Side-chain replacements in a minibinder against a Bacillota Nudix hydrolase domain

The starting design is an 82-residue helical minibinder that sets its third and fourth helices against the loops and strands of a Nudix hydrolase domain-containing protein from Bacillota. All structures and binding effects here are computed, and none has been tested experimentally.

Target sequence: MDITYTAGQEKFNYRVCAVMISGNKILAMHDERSPYFYLPGGRVKMGETAECAVIREVEEELGVTPKIVRPLWLNQGFFTEDVDGLNYHELCIYFLTDISETGLHDKGERFTVNEGKHVHIFEWLPFERLRDEYFYPVFLKESIFDLPRHFELRTENELTDRSFRNVQ

Starting design: SKRKRRFKKLVRKYLRKFRRKVGKKVKKLEKKVEKLIKKLDEDEDDNDELYVLIQVALRDFSHEKGLGKEIIEFLKERKKEQ

Backbone model:
Amino acid sequence: MDITYTAGQEKFNYRVCAVMISGNKILAMHDERSPYFYLPGGRVKMGETAECAVIREVEEELGVTPKIVRPLWLNQGFFTEDVDGLNYHELCIYFLTDISETGLHDKGERFTVNEGKHVHIFEWLPFERLRDEYFYPVFLKESIFDLPRHFELRTENELTDRSFRNVQ
Amino acid sequence: SKRKRRFKKLVRKYLRKFRRKVGKKVKKLEKKVEKLIKKLDEDEDDNDELYVLIQVALRDFSHEKGLGKEIIEFLKERKKEQ
Repeated sequence: MDITYTAGQEKFNYRVCAVMISGNKILAMHDERSPYFYLPGGRVKMGETAECAVIREVEEELGVTPKIVRPLWLNQGFFTEDVDGLNYHELCIYFLTDISETGLHDKGERFTVNEGKHVHIFEWLPFERLRDEYFYPVFLKESIFDLPRHFELRTENELTDRSFRNVQ
Repeated sequence: SKRKRRFKKLVRKYLRKFRRKVGKKVKKLEKKVEKLIKKLDEDEDDNDELYVLIQVALRDFSHEKGLGKEIIEFLKERKKEQ
């Protein structure tokens, strides 16, 4: 059972994402429903750790078993989704994830994975290309050039009067 | 279908924007995309594959010709239509 719930006009999500790097490129995906580039990942399930969740999501999406190098960020996202009008509170843990021993690189710079009738496109994107793409998370367009050495807490608040003005 | 009509209209809108920006250099892309649109019209199951192939064609062309702003606008508008 995914760790997500809706309460009135607000929705909570707990997600993980895999940051997979080869040289100066990052692995990203897109599909019909998500025309933007985004990272492999998904919601954490009840009773599983974030580490287990990101391994499971990579296995489900890419068919390979990754190794976790380290956590990079916990991002606290606050945004309104136009499709449902709900105010999202989203926690997402980003893991630097090693797939170098998996043979995934042999699939080329762009490859597909089918999920029933849905087609998922994976591409290795040069870091500098991210600024010219419709890409999430937006902060990664800059942060990919200088990954943190230690796990960092981040906040992305699109609901401007709730977080970045808080002097604590 | 409504899905196909909206998508084709949007694709053709952005092919016109690309043509305004780079002129006749867009002709090869236009030919490729129109062939894919013909296949899309013939696809009774309305599978995602042809939509994604057309989006990839536009995206690849945009990076080749420096149309990053235009492709981002296309994809954002595409998301809103869904």

Helix 3 runs from the target's H118 and V119 past E32 toward R110 and R129. Helix 4 lies along two target loops, E32 to Y36 and D132 to Y134. Each step is compared with the baseline, the best design so far, and every replacement is in the binder.

The first step, I72M, replaces a helix 4 residue resting against the target's D132 and E133. Predicted affinity is lower than the baseline's. Methionine keeps both contacts and reaches target Y134, so extra reach does not help; its flexibility may cost more than it gains.

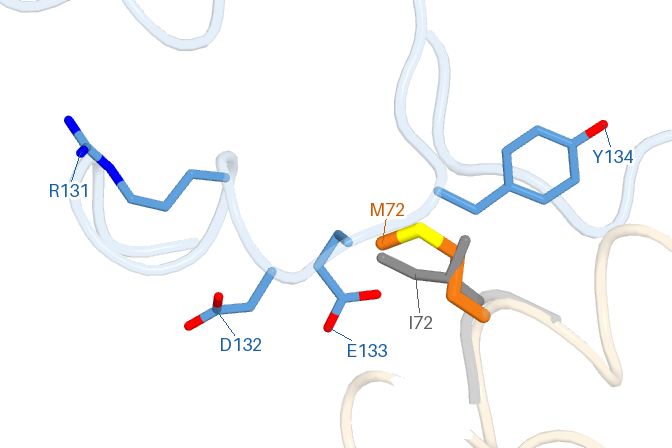
I72M beside target D132, E133 and Y134, with the old side chain gray, the new one orange and target residues blue. Dashes in these pictures mark polar contacts in a single prediction; the text goes by what most predictions agree on, which may be fewer bonds.

D48T+R59G+G68Y alters both interface helices. D48 hydrogen-bonds to target H118, R59 engages target P35, F37 and E133, and G68 grazes target D132. The combination greatly weakens modeled binding. No reliable placement emerges. Losing the arginine and putting glycine in a helix are plausible causes, but neither is isolated.

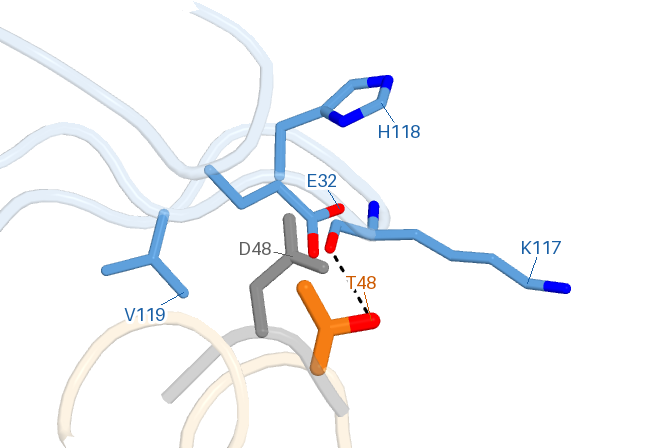
D48T with target E32, K117, H118 and V119.

Y14L+R59S+R78L changes a helix 1 tyrosine with no steady target contact, R59 again, and a helix 4 arginine paired with target E32. This binder is expected to bind far less tightly. Its position is uncertain, possibly because two salt bridges to acidic target residues disappear together.

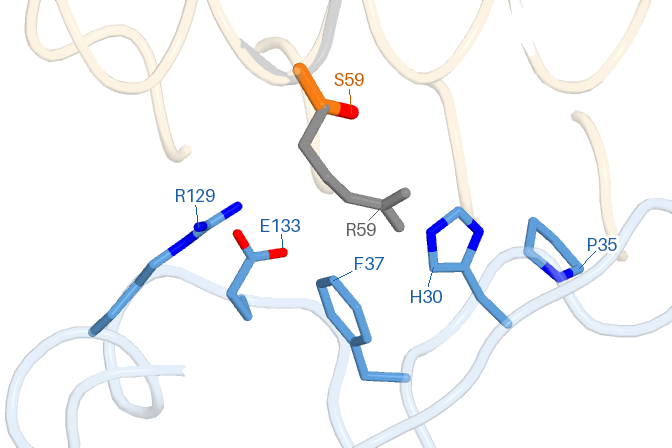
R59S overlaid on the earlier design's pose, near target P35, F37 and E133.

In Y51E+R78N+K79G, Y51 and R78 both contact target E32, while K79 lies against target P35 and Y36 and bonds to the R33 backbone. Predicted affinity is much lower. The model cannot settle on a complex. Adding an acid near target E32 while removing two positive charges is probably unfavorable.

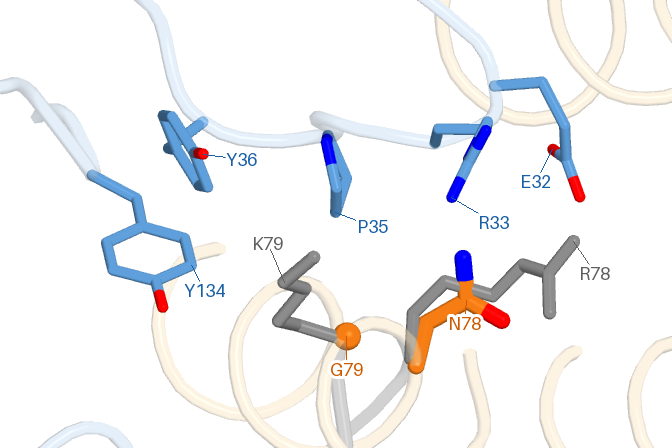
K79G and R78N overlaid on the earlier design's pose, near target E32, P35 and Y36.

R3I+L75K replaces helix 1's salt bridge to target E32 and a helix 4 leucine touching target Y134. The pair sharply weakens computed binding. No dependable binding mode remains. The lost bridge or a charge in a hydrophobic contact could be responsible.

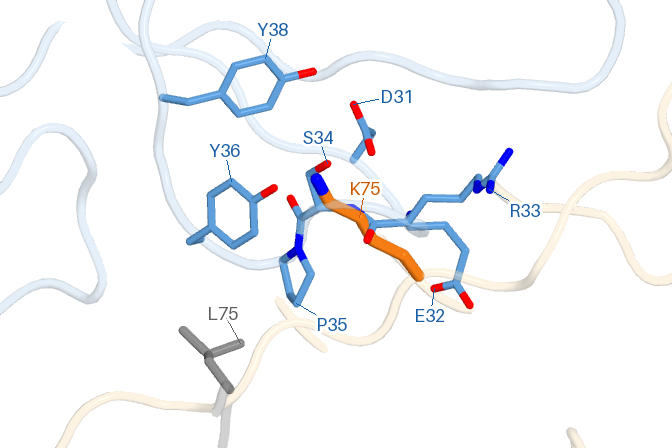
L75K overlaid on the earlier design's pose, near target P35 and Y36.

V52R changes a helix 3 valine nestled against target D31, E32 and I121. The binder is predicted to bind far less tightly. It cannot be docked with confidence, which suggests that arginine is too large here despite the neighboring acids.

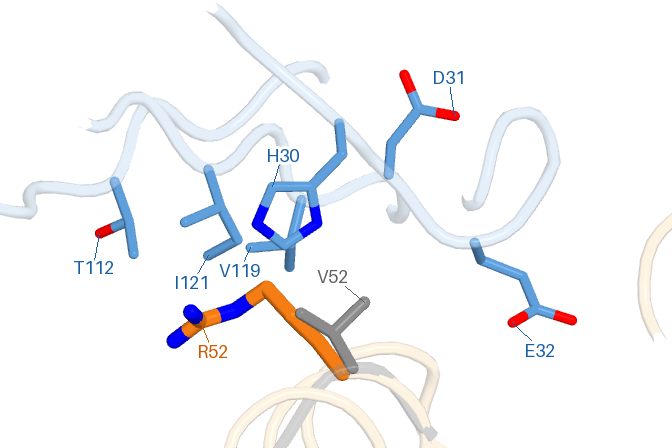
V52R overlaid on the earlier design's pose, near target D31, E32 and I121.

E49L+S62A changes two helix 3 residues: E49 touches target V119, and S62 has no lasting target contact. Predicted affinity is higher, and the variant becomes the baseline. L49 keeps the V119 contact, plausibly as a better hydrophobic match. A62 stays clear of the target but may stabilize the helix, so the credit cannot be divided.

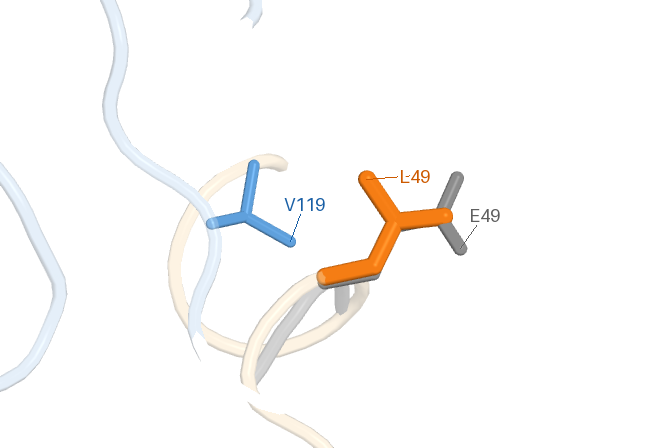
E49L with target V119.

G68S adds a side chain in helix 4 where glycine only brushes target D132. It strengthens modeled binding and is carried forward. Serine now sits against D132, apparently filling a small gap.

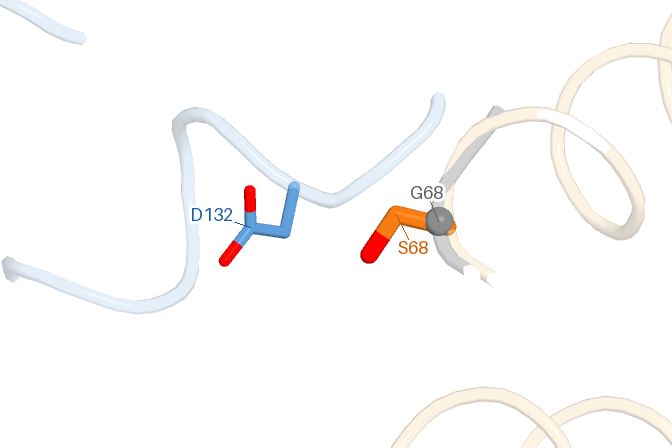
G68S with target D132.

I72H replaces the isoleucine, which in this baseline touches target E133 and Y134. The binder is expected to bind much less tightly. Histidine retains those contacts and hydrogen-bonds to the target backbone at D132 and Y134, but binder R59 loses its packing against E133. As with methionine, isoleucine's shape seems to matter more than added contacts.

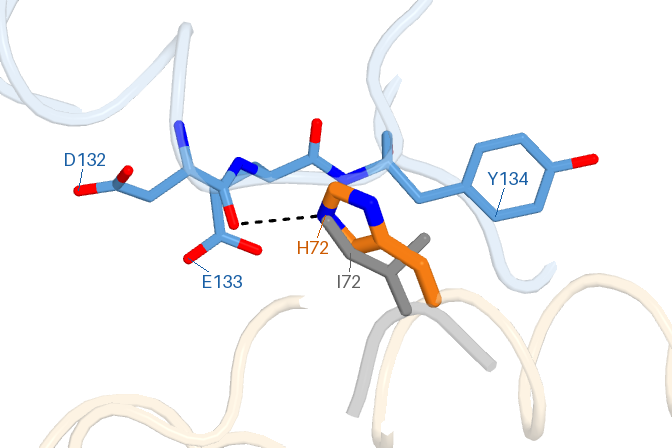
I72H with target D132, E133 and Y134.

H63R changes a helix 3 histidine lying against target R129. Predicted affinity is lower. Arginine forms a salt bridge with target E123 but sits close to target R110 and R129, where repulsion probably outweighs that gain. Binder V52 and R59 also lose some packing.

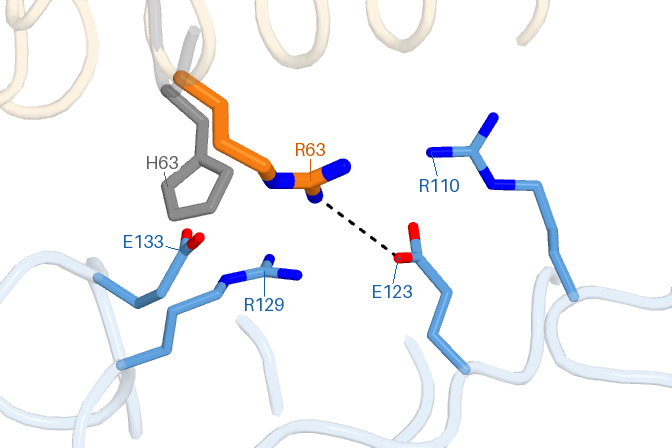
H63R with target R110, E123 and R129.

K25E+V56T+I71S combines V56, which touches target R110 from helix 3, with helix 2 and helix 4 residues that make no steady target contact. The combination strengthens computed binding and becomes the baseline. T56 only grazes target H30, R110 and I121, E25 and S71 remain off the interface, and binder D45 loses a backbone hydrogen bond to target K117. These contacts do not explain the gain.

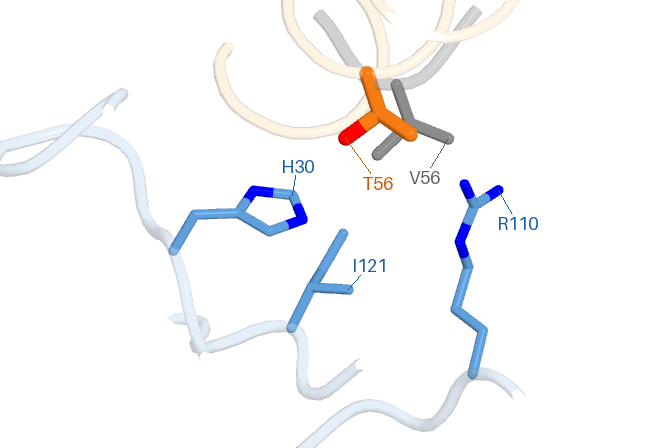
V56T with target H30, R110 and I121.

D48T+D60Q+K79H replaces D48, bonded to target K117 and H118; D60, which pairs with target R110 from helix 3; and K79, against target P35 and Y36. The binder is predicted to bind far less tightly. H79 adds a hydrogen bond to target E81, but T48 loses H118, Q60 gives up the salt bridge, and binder R59 no longer bonds to target H30. Together these losses probably dominate.

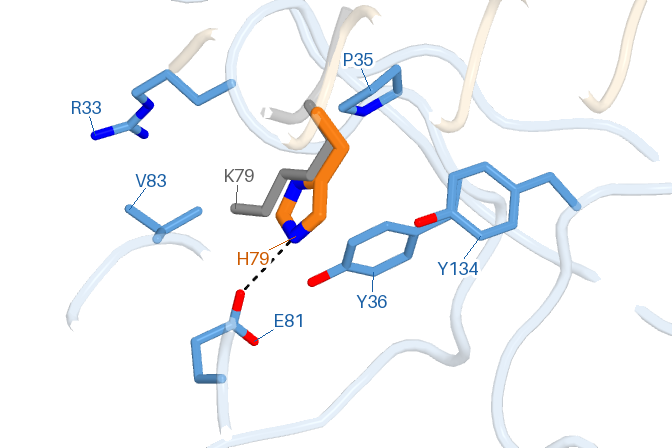
K79H with target P35, Y36 and E81.

In R59S+I72V+L75M, R59 engages target H30, P35, F37 and E133, I72 touches target E133 and Y134, and L75 touches target P35 and Y134. Predicted affinity is much lower. V72 and M75 keep their partners, whereas S59 merely skims target R129 and E133. The missing arginine network is the likeliest cause, although it is never removed alone.

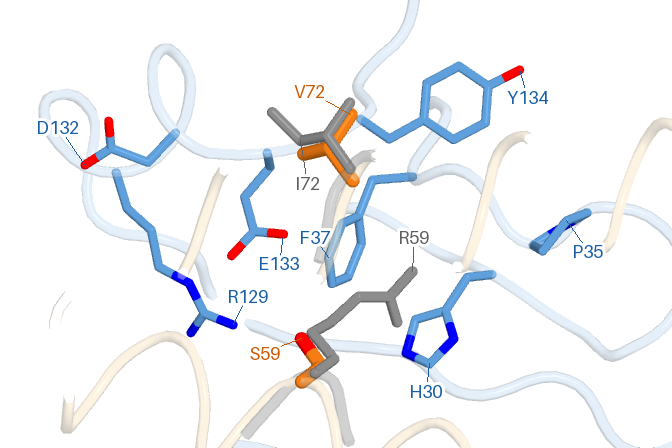
R59S and I72V with target H30, P35, F37, E133 and Y134.

D46H+K76D changes a loop residue in light contact with target K117 and a helix 4 lysine against target Y134. It leaves modeled binding about as it is, and the baseline stays. H46 has no steady partner, while D76 hydrogen-bonds to Y134 and reaches target V167. Position 76 appears to tolerate charge reversal.

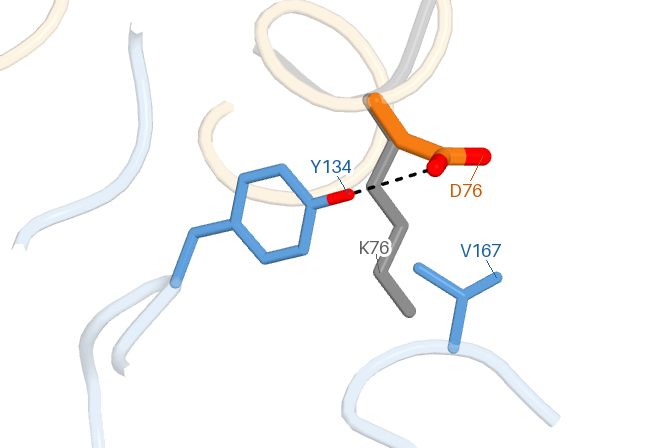
K76D with target Y134 and V167.

R3I+D45G+K76R replaces R3, paired with target E32; loop residue D45, which grazes target K117; and K76, against target Y134. The binder is expected to bind about as tightly as the baseline, which is retained. I3 and G45 lose their contacts, R76 keeps Y134, and binder Q82 gains a hydrogen bond to target E32. The R3 bridge thus looks dispensable, pointing to L75K in the earlier R3I+L75K loss.

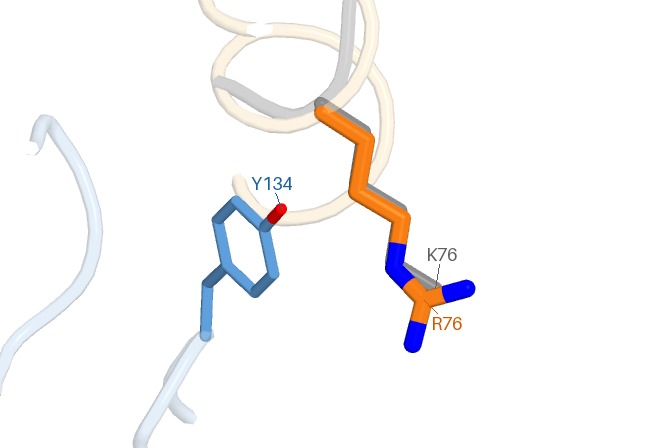
K76R with target Y134.

D60W replaces the aspartate that pairs with target R110 and lies near target E123. Predicted affinity is far lower. No trustworthy complex is obtained. Tryptophan cannot form the salt bridge and may also be too bulky.

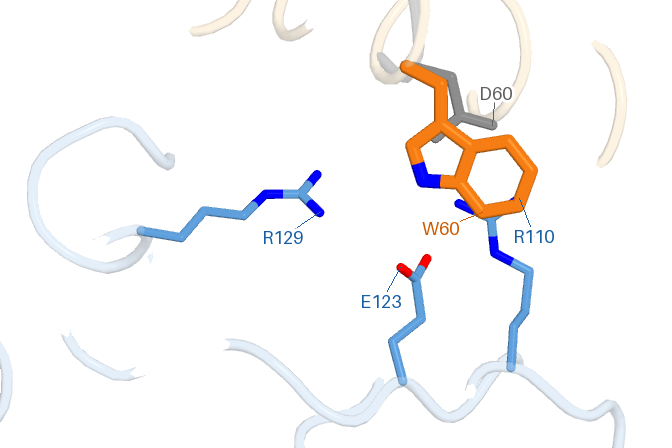
D60W overlaid on the earlier design's pose, near target R110, E123 and R129.

D48N+R78Y+K79I changes D48, bonded to target K117 and H118; R78, paired with target E32; and K79, against target P35 and Y36. The combination greatly weakens computed binding. N48 and Y78 hydrogen-bond to target E32, and I79 additionally reaches target V83 and Y134. However, the H118 bond and the salt bridges from binder R78 and R3 disappear, and the new neutral contacts apparently cannot compensate.

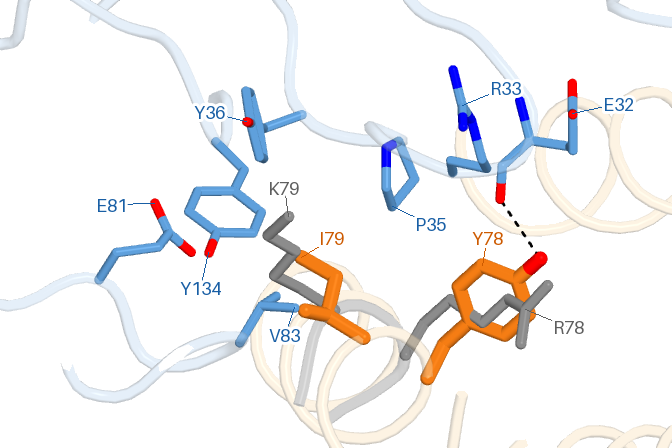
K79I and R78Y with target E32, P35, Y36, V83 and Y134.

The best design carries K25E+E49L+V56T+S62A+G68S+I71S. It is predicted to bind far better than the starting design, with a confidently modeled interface.

Final design: SKRKRRFKKLVRKYLRKFRRKVGKEVKKLEKKVEKLIKKLDEDEDDNDLLYVLIQTALRDFAHEKGLSKESIEFLKERKKEQ

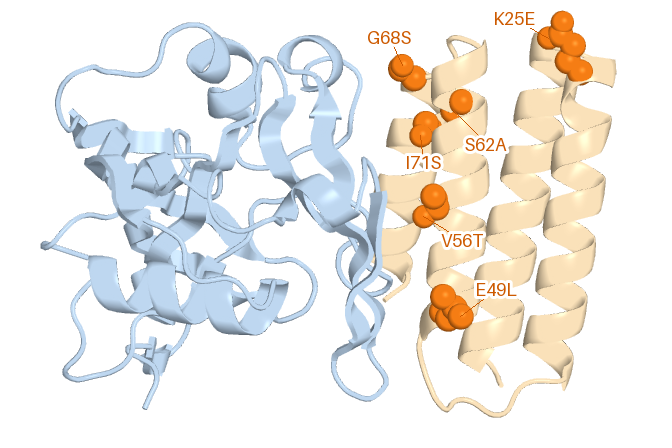
The final complex, with the target pale blue, the binder pale orange and side chains that differ from the start as orange spheres.

The predictions favor a binder whose helices 3 and 4 combine specific charge pairs with closely fitting side chains. Single replacements support a compact valine at 52 against target I121, aspartate at 60 opposite target R110, histidine at 63 beside target R129, serine at 68 against target D132, and isoleucine at 72 against target E133 and Y134.

Combined replacements suggest, less directly, keeping R59 for target H30, P35, F37 and E133, R78 for target E32, and D48 for target H118. They also favor leucines at 49 and 75, against target V119 and Y134 respectively, and K79 across target P35 and Y36. Binder positions 3, 45, 46 and 76 appear permissive.

The models disfavor bulky residues at 52 and 60, arginine at 63, and probably charge at 75. Extra contacts are not expected to strengthen binding when they cost an existing salt bridge or a good fit.